Scientist: A glutamate sits on a loop of our target, an ABM domain-containing protein from a Planctomycetota bacterium, and a nanobody is modelled against it.

The target sequence is: MKTILAALFLALSSVSCATTPTASVERILVEFSVQPGQRAEFIEELHKILVDTRAFEGCLAATVWTHELDSDTVWIYEEWEARENQVAYVTWRGETGNTAHLGPYLTGPPRFLWLNEHQ

The starting nanobody is: EVQLVESGGGLVQAGGFLRLSCELRGSTLKYARMAWFRQAPGKEREFVAGMGVKARYAEFVKGRFTISRDNAKSTVYLQMSSLKPEDTAIYFCARFDPRFTMEDPGNADYWGRGTQVTVSS

Computed backbone of the complex, before any changes:
Amino acid sequence: MKTILAALFLALSSVSCATTPTASVERILVEFSVQPGQRAEFIEELHKILVDTRAFEGCLAATVWTHELDSDTVWIYEEWEARENQVAYVTWRGETGNTAHLGPYLTGPPRFLWLNEHQ
Amino acid sequence: EVQLVESGGGLVQAGGFLRLSCELRGSTLKYARMAWFRQAPGKEREFVAGMGVKARYAEFVKGRFTISRDNAKSTVYLQMSSLKPEDTAIYFCARFDPRFTMEDPGNADYWGRGTQVTVSS
């Protein structure tokens, strides 16, 4: 009687515990301060840029965000397999210069805000 | 100008080992994806091992070869062990844009001249 219940409980535990690789996902907000009145155009350019971002080794997600009460800030929320992938990506952008046309939209350098999940 | 220079090939008996080196000149290794391909006579080039941040291996070499990199020396290594006569080929180093898969030789930006590996039975 108790042995059968223990076997059933272990089977359920195995199914729920064994399936998800617990590979950490590294999460970052890349924050842009945008020239007044240029945010919509900047977001259009970001969507073109993000095609290559999502193709880059180790990129898991890249999405664009704005705050309802701030008209001049844009965030890219990114997920990466490792922080080294994001560092390589930023290095690649800097050395190729293929995002240099975004500079005139900005009031200053972007901020890189690594996020730590708290449960 | 970007160049890839392979070295470390040679003649070895079955069960032996070699270390191949590929030096990248004229570009940075920091964000590059680098791969080793091989070509036996009369066969197509086939993927052996590749590395960007993570290493990937062809199924036939799993457990026998290890790819590594030294960014300070701009060099990628292929440590080959438990060599078989079937591993006899010219081994080529290739550089890839980090947006493209390394397993397709058509995606390579640059190729080295190759280094011969010969495994005697």
């Amino acid at each position: 009687m108790k042995t059968i219940l223990a076997a059933l409980f272990l089977a359920l535990s195995s199914v729920s515990c064994a399936t998800t690789p617990t590979a950490s996902v590294e999460r970052i907000l890349v924050e842009f301060s945008v020239q007044p009145g240029q945010r919509a155009e900047f977001i259009e350019e970001l969507h073109k840029i993000l095609v290559d971002t999502r193709a880059f080794e180790g990129c898991l997600a890249a999405t664009v965000w704005t705050h309802e009460l701030d008209s001049d800030t844009v965030w890219i929320y990114e997920e990466w397999e490792a922080r080294e992938n994001q560092v390589a990506y930023v290095t690649w952008r800097g050395e190729t210069g293929n995002t240099a046309h975004l500079g005139p939209y900005l009031t200053g350098p972007p901020r890189f805000l690594w996020l730590n999940e708290h449960q | 100008e970007v160049q890839l220079v392979e070295s470390g090939g040679g003649l070895v008996q079955a069960g032996g080992f070699l270390r191949l080196s590929c030096e990248l000149r004229g570009s940075t290794l920091k964000y590059a994806r680098m791969a080793w391909f091989r070509q036996a006579p009369g066969k197509e080039r086939e993927f052996v091992a590749g590395m960007g941040v993570k290493a990937r291996y062809a199924e036939f070499v799993k457990g026998r070869f290890t790819i590594s990199r030294d960014n300070a020396k701009s060099t990628v290594y292929l440590q080959m062990s438990s060599l078989k006569p079937e591993d006899t080929a010219i081994y080529f180093c290739a550089r890839f844009d980090p947006r493209f898969t390394m397993e397709d030789p058509g995606n390579a930006d640059y190729w080295g001249r190759g280094t011969q590996v010969t495994v005697s039975s």

Numbering runs sequentially along each chain, with no antibody scheme. How does the binder meet that glutamate, E57?

Colleague: Every structure and outcome here is a computed prediction, untested by experiment. The binder's R33 forms a salt bridge with target E57, while V53, K54 and P98 hydrogen-bond to it through backbone contacts. Binder K54 also pairs with target E81, and R99 with target D52. Binder Y31 lies along a target helix, against A88, T91, W92 and E95.

Scientist: The first step is G52Y, in the binder's CDR2. How would its affinity compare with the starting design's?

Colleague: Predicted affinity is far lower. The glycine only grazes target E57, and with tyrosine the binder has no reliable placement. A large, rigid ring may not fit beside that loop.

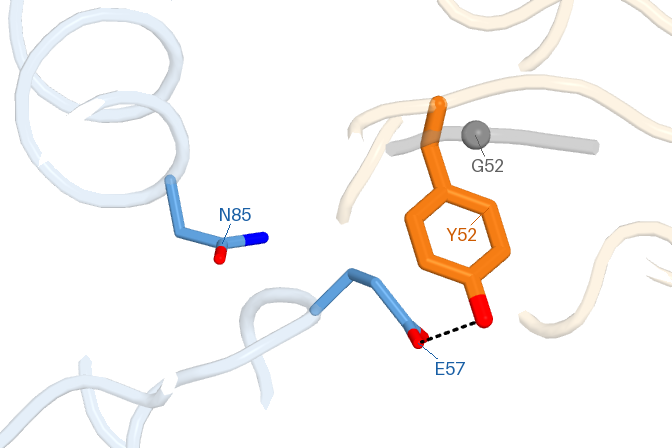
G52Y near target E57 and N85, with the old side chain gray, the new one orange and target residues blue. Each close-up shows one of several predicted models, with close polar atoms joined by dashes; the text follows the consensus of the predictions, so the two can differ.

Scientist: In what direction, if any, would R99K in CDR3 move binding?

Colleague: Downward, in the prediction. The arginine lies against target A55, F56 and W92 while pairing with D52, and the lysine version has no dependable pose. Lysine keeps the charge, so the likely loss is arginine's flat guanidinium group, which suits both aromatic neighbors and a carboxylate.

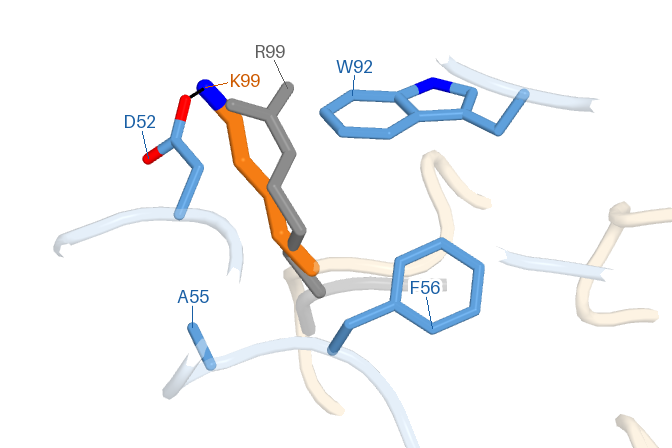
R99K with target D52, A55, F56 and W92.

Scientist: Should I prioritize Y31G, in CDR1?

Colleague: No, predicted binding falls steeply. Glycine removes the side chain that covers target A88, T91, W92 and E95, and the binder's position becomes uncertain. That helix face appears to need something resting on it.

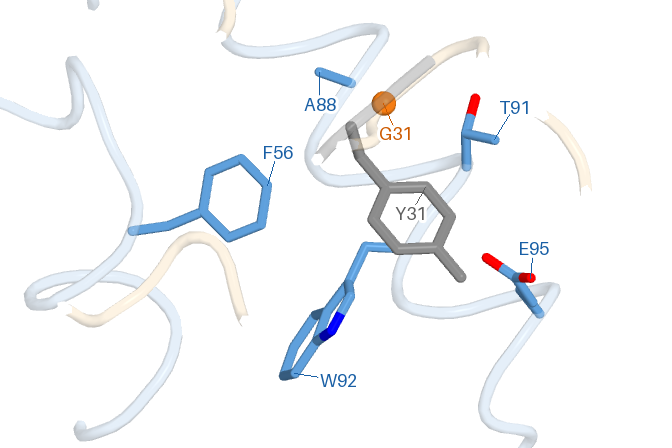
Y31G with target A88, T91, W92 and E95.

Scientist: Does Y31E+D97S bind less well than the current lead, our starting design?

Colleague: Yes, it is expected to bind far less well, and no trustworthy pose emerges. Glutamate replaces the ring with a negative charge near target E95, while D97 in CDR3 only brushes W92 to begin with. I suspect the glutamate, but this step cannot separate the replacements.

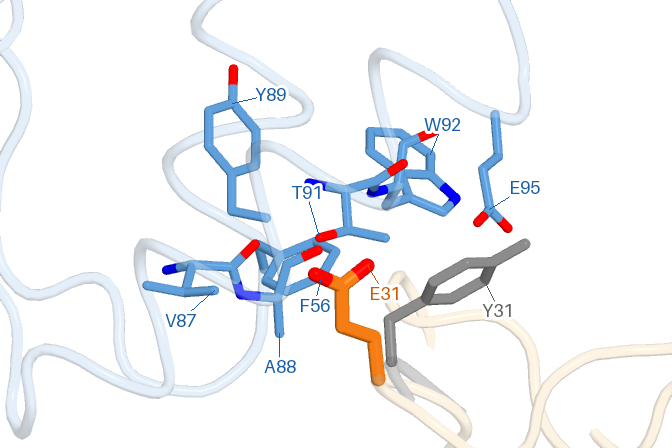
Y31E laid onto the earlier design's pose, with target A88, T91, W92 and E95.

Scientist: Imagine a version differing only by K30R+F100R. How would its affinity compare?

Colleague: Predicted affinity is higher, so this becomes the current lead. In CDR1, K30 hardly reaches target T91, whereas R30 forms a salt bridge with E95. Binder P98 also gains contact with target W92. Position 100 in CDR3 makes no lasting contact with either side chain. The bridge is a plausible explanation, but neither replacement is isolated, and both carry forward.

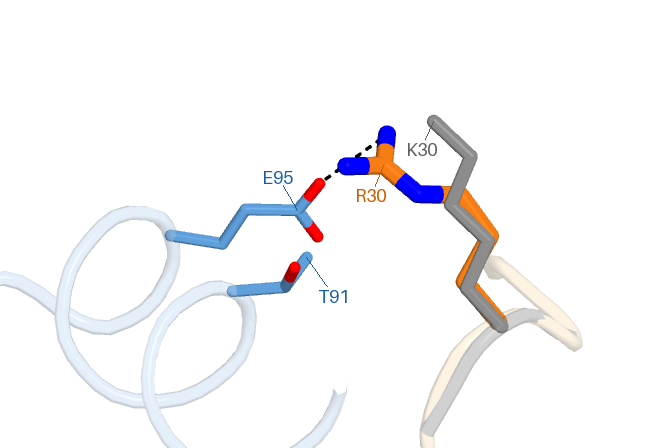
K30R with target T91 and E95.

Scientist: Which way would P98V, in CDR3, move binding?

Colleague: Sharply downward, by prediction. The proline nestles against target F56 and W92 and makes a backbone-to-backbone hydrogen bond with E57. With valine there is no credible pose. Since valine is also nonpolar, proline's ring shape and its restraint on the backbone probably matter.

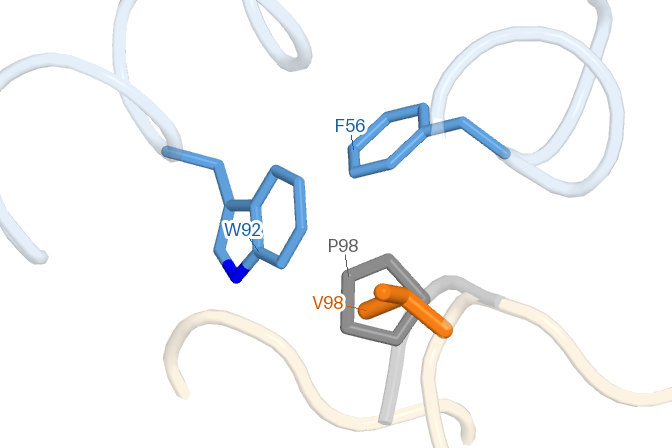
P98V with target F56 and W92.

Scientist: Is R30T+Y31I worth prioritizing?

Colleague: There is no particular reason to. Predicted binding is about unchanged, and the current lead stays. Threonine gives up the bridge to target E95, while isoleucine still covers T91, W92 and E95, though not A88. So position 31 need not be aromatic, at least in this pairing. The contacts don't explain why losing the bridge costs nothing overall.

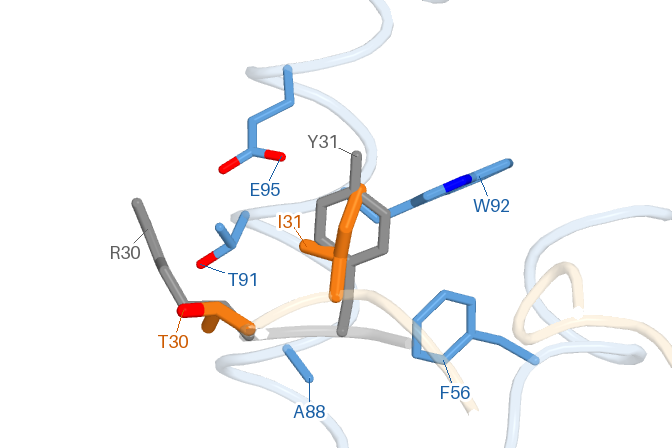
R30T+Y31I with target A88, T91, W92 and E95.

Scientist: Does P98S bind less well than the current lead?

Colleague: Yes, far less well in the model. Proline's contacts with target F56, W92 and E57 give way to an unresolved pose. Serine is small, polar and less constrained, so it probably supplies neither the nonpolar surface nor the loop shape.

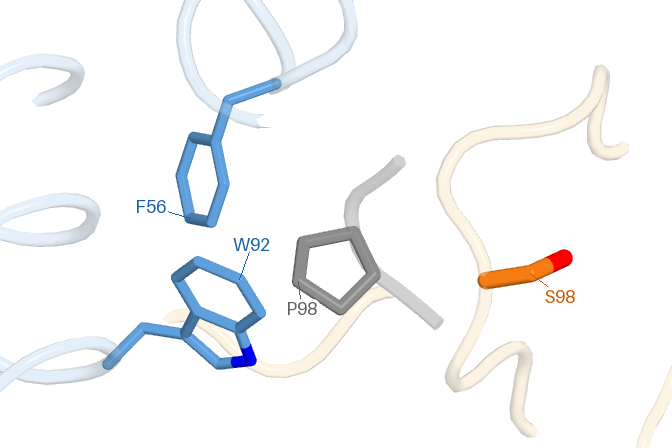
P98S laid onto the earlier design's pose, with target F56 and W92.

Scientist: Suppose the only difference is G52M. How would affinity compare?

Colleague: It is predicted to be higher, and G52M joins the current lead. Where glycine merely skims target E57, methionine settles against F56, E57 and A88. Binder Y31 leaves A88 and gains a hydrogen bond to E95, and P98 loses contact with W92. There seems to be a space between the target's loop and helix that a flexible, unbranched chain can fill and tyrosine cannot.

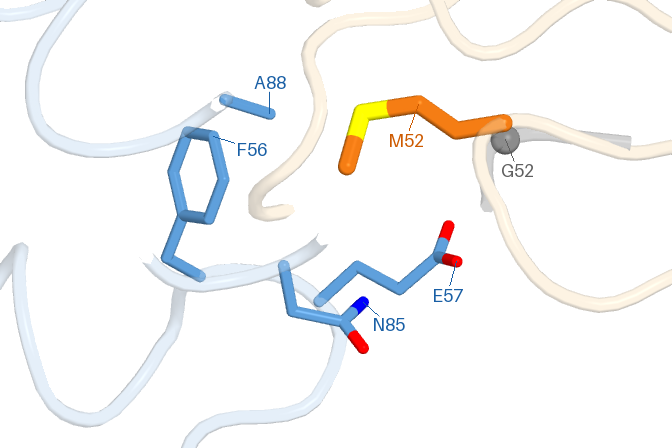
G52M with target F56, E57, N85 and A88, the old binder laid onto the new pose.

Scientist: In what direction would R30P move binding?

Colleague: Predicted binding goes down. R30 now touches target T91 as well as bridging to E95, and proline does neither. Neighboring Y31 also loses W92 and E95, including its hydrogen bond, although it regains A88 and P98 regains W92. Since threonine is tolerated at 30 alongside I31, proline's harm may come partly from reshaping CDR1.

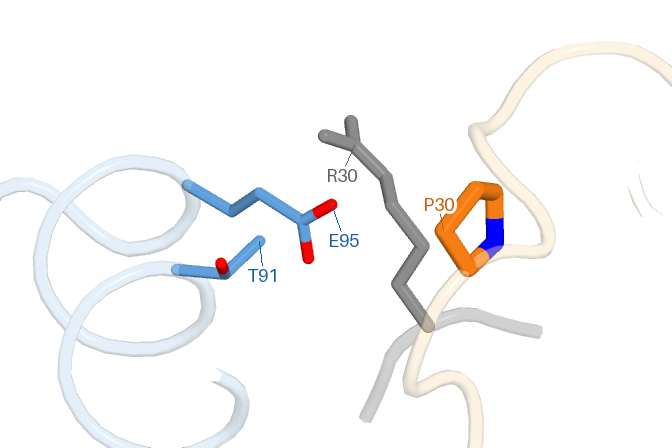
R30P with target T91 and E95.

Scientist: Should V53S, in CDR2, be a priority?

Colleague: No, computed binding drops a long way. Valine rests against target E84 and N85. Serine keeps the backbone hydrogen bond to E57 and adds hydrogen bonds to E57 and N85, and P98 picks up W92. But the R30 salt bridge goes, as do R33's packing on E57 and P98's backbone bond to it. Valine's nonpolar bulk may seat the whole binder in a way the new polar contacts cannot.

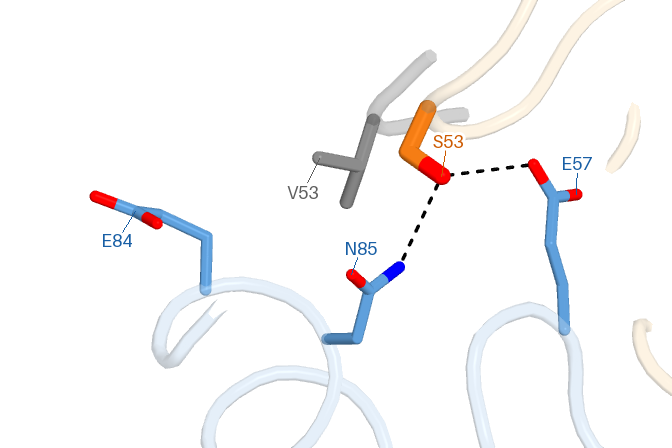
V53S with target E57, E84 and N85.

Scientist: Does R33Y, in CDR1, bind less well than the current lead?

Colleague: Yes, it is predicted to be weaker. Tyrosine still touches target E57 but cannot form arginine's salt bridge, and the backbone hydrogen bonds from V53 and K54 to E57 disappear. Binder R56 bridges to E57 and E81 instead, and Y31 reaches A88, without making up the loss. R33 may hold the glutamate where CDR2 can grip it.

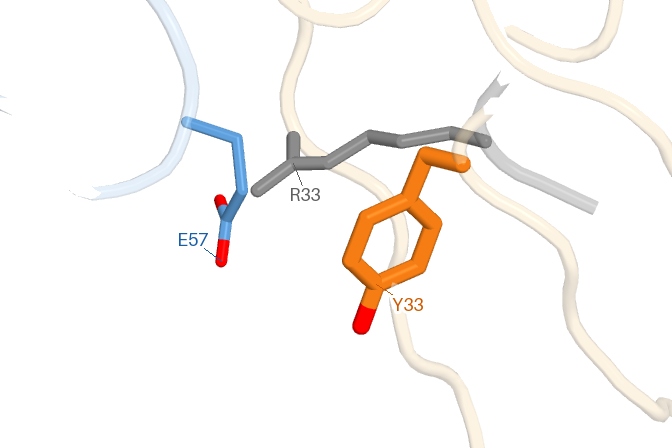
R33Y with target E57.

Scientist: Picture a version with Y31M+P98G. How would its affinity compare?

Colleague: The prediction is much lower affinity. Y31's hold on the target helix and P98's on F56 and E57 are disturbed together, and the binder finds no clear position. The other replacements of P98 make the flexible glycine a suspect, but methionine at 31 cannot be judged separately.

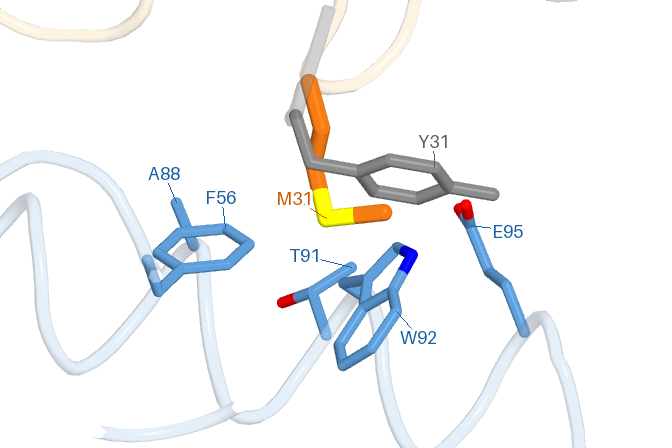
Y31M with target A88, T91, W92 and E95.

Scientist: Which way would Y31H move binding?

Colleague: Downward, according to the model. Histidine keeps a hydrogen bond to target E95, touches T91 and W92, and adds A88, but no longer lies against E95. Its smaller, more polar ring may cover the helix less well, so the hydrogen bond alone seems insufficient.

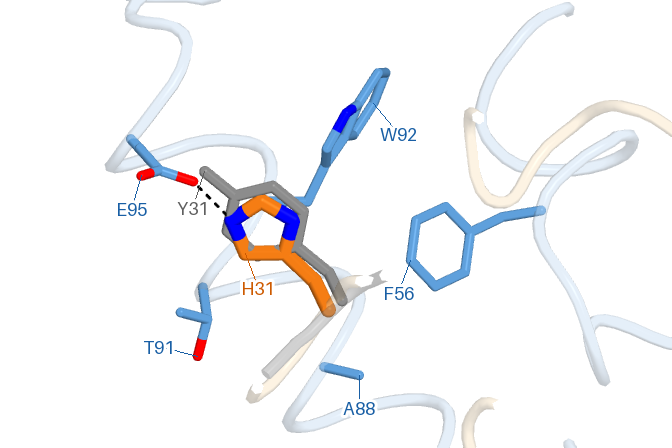
Y31H with target A88, T91, W92 and E95.

Scientist: Should I prioritize Y31E on its own?

Colleague: No, expected binding falls heavily. Glutamate touches only target A88, abandoning T91, W92 and E95. Binder K54 also loses its backbone bond to E57, though P98 gains W92. A carboxylate is probably a poor match for a partly nonpolar patch with its own negative charge, and here it does the damage without D97S.

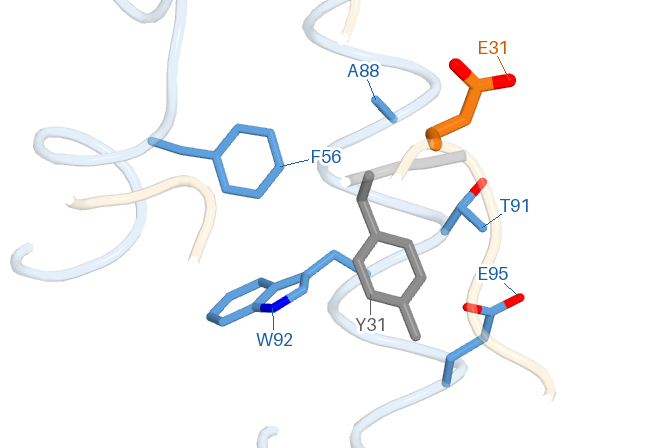
Y31E with target A88, T91, W92 and E95.

Scientist: Does Y31D bind less well than the current lead?

Colleague: Yes, far less well, the model predicts. Aspartate stays against target T91 and W92, but puts a negative charge close to E95, where tyrosine offers a hydrogen bond. The R30 bridge to E95 goes too. Repulsion is the likely cause, consistent with the glutamate result.

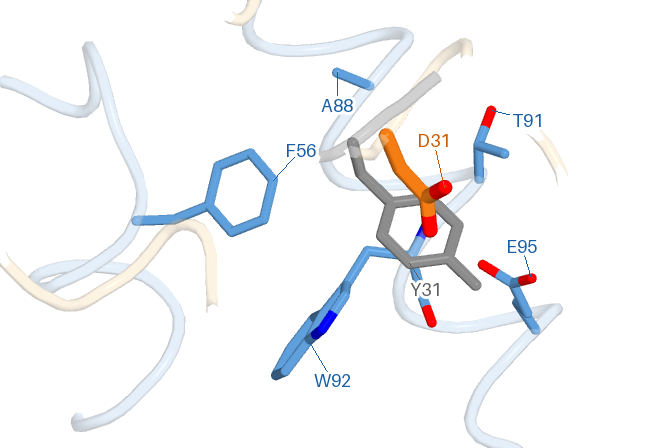
Y31D with target T91, W92 and E95.

Scientist: Imagine Y31W as the only change. How would affinity compare?

Colleague: Predicted affinity is lower. Tryptophan covers target A88, T91 and W92 and keeps a hydrogen bond to E95, but stops packing against it. Binder T28 now touches E95, and the R30 bridge is lost. The larger ring may shift CDR1 into a less favorable fit.

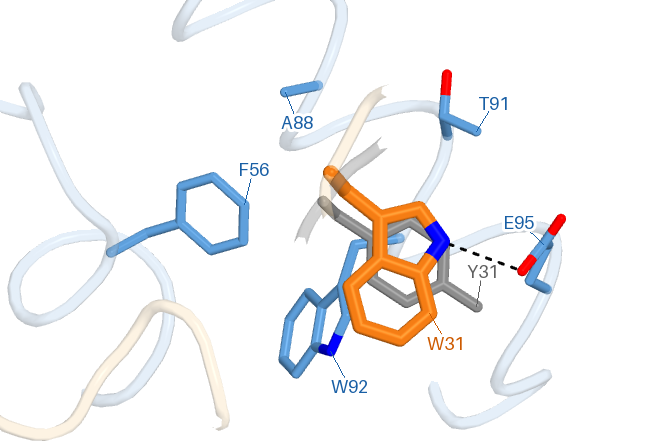
Y31W with target A88, T91, W92 and E95.

Scientist: In what direction would M52F move binding?

Colleague: Steeply downward, as computed. Phenylalanine touches the same target residues as methionine, F56, E57 and A88, yet V53 and K54 both lose their backbone hydrogen bonds to E57. A rigid ring probably wedges CDR2 away from the target loop, which also fits the result for tyrosine here.

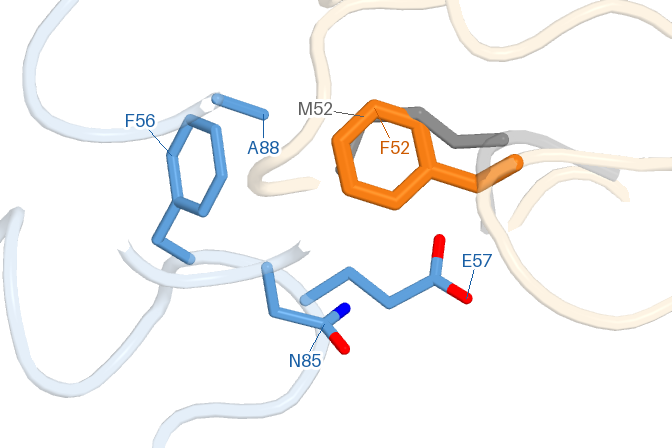
M52F with target F56, E57, N85 and A88.

Scientist: Should I prioritize T28Y+P98Q?

Colleague: No, predicted binding is much weaker, with no convincing pose. T28 in CDR1 makes only glancing contact with target E95, whereas P98 engages F56 and E57. Losing the proline is the likelier cause, though the tyrosine's effect is not isolated.

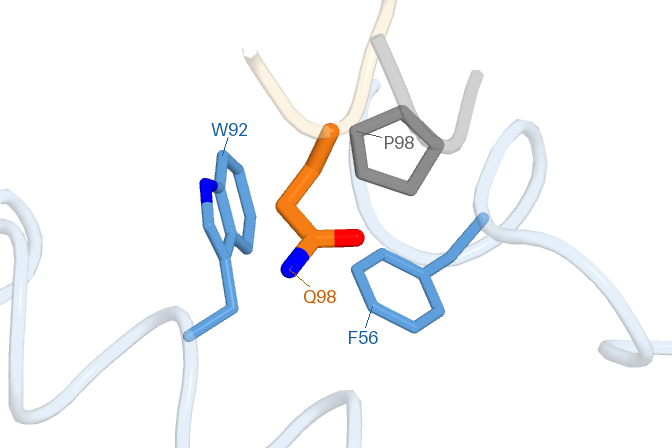
P98Q with target F56 and W92.

Scientist: Which design comes out best overall?

Colleague: The one carrying K30R+G52M+F100R. It is predicted to bind far better than the starting design, with moderate confidence in its modelled interface.

Its sequence is: EVQLVESGGGLVQAGGFLRLSCELRGSTLRYARMAWFRQAPGKEREFVAGMMVKARYAEFVKGRFTISRDNAKSTVYLQMSSLKPEDTAIYFCARFDPRRTMEDPGNADYWGRGTQVTVSS

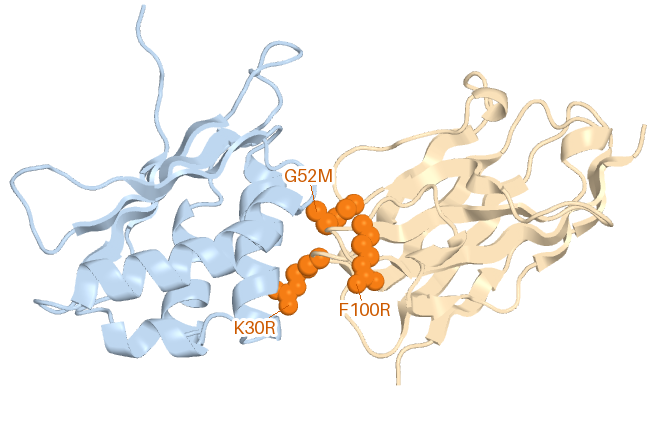
The final complex, with the target pale blue, the binder pale orange and side chains that differ from the start as orange spheres.

Scientist: What does this target want from a binder?

Colleague: The predictions favor a close grip on the target's F56 and E57 loop. On the binder, that means arginine at 33 for the salt bridge, an undisturbed backbone at 53 and 54, and proline at 98. They favor flexible, nonpolar methionine at 52 between loop and helix, valine at 53 against target E84 and N85, and arginine at 99, pairing with target D52 beside F56 and W92.

Along the target's T91, W92 and E95, they favor tyrosine at binder position 31, with isoleucine comparable when paired with T30. Arginine at 30 suits E95, although its own contribution is uncertain, and R100 has no evident role at the interface.

The modelled outcomes argue against acids or glycine at 31 and, less strongly, histidine or tryptophan there. They also disfavor aromatic rings at 52, proline at 30, tyrosine at 33, serine at 53, lysine at 99 and giving up P98. Above all, avoid buying new contacts at the cost of the backbone hydrogen bonds to target E57.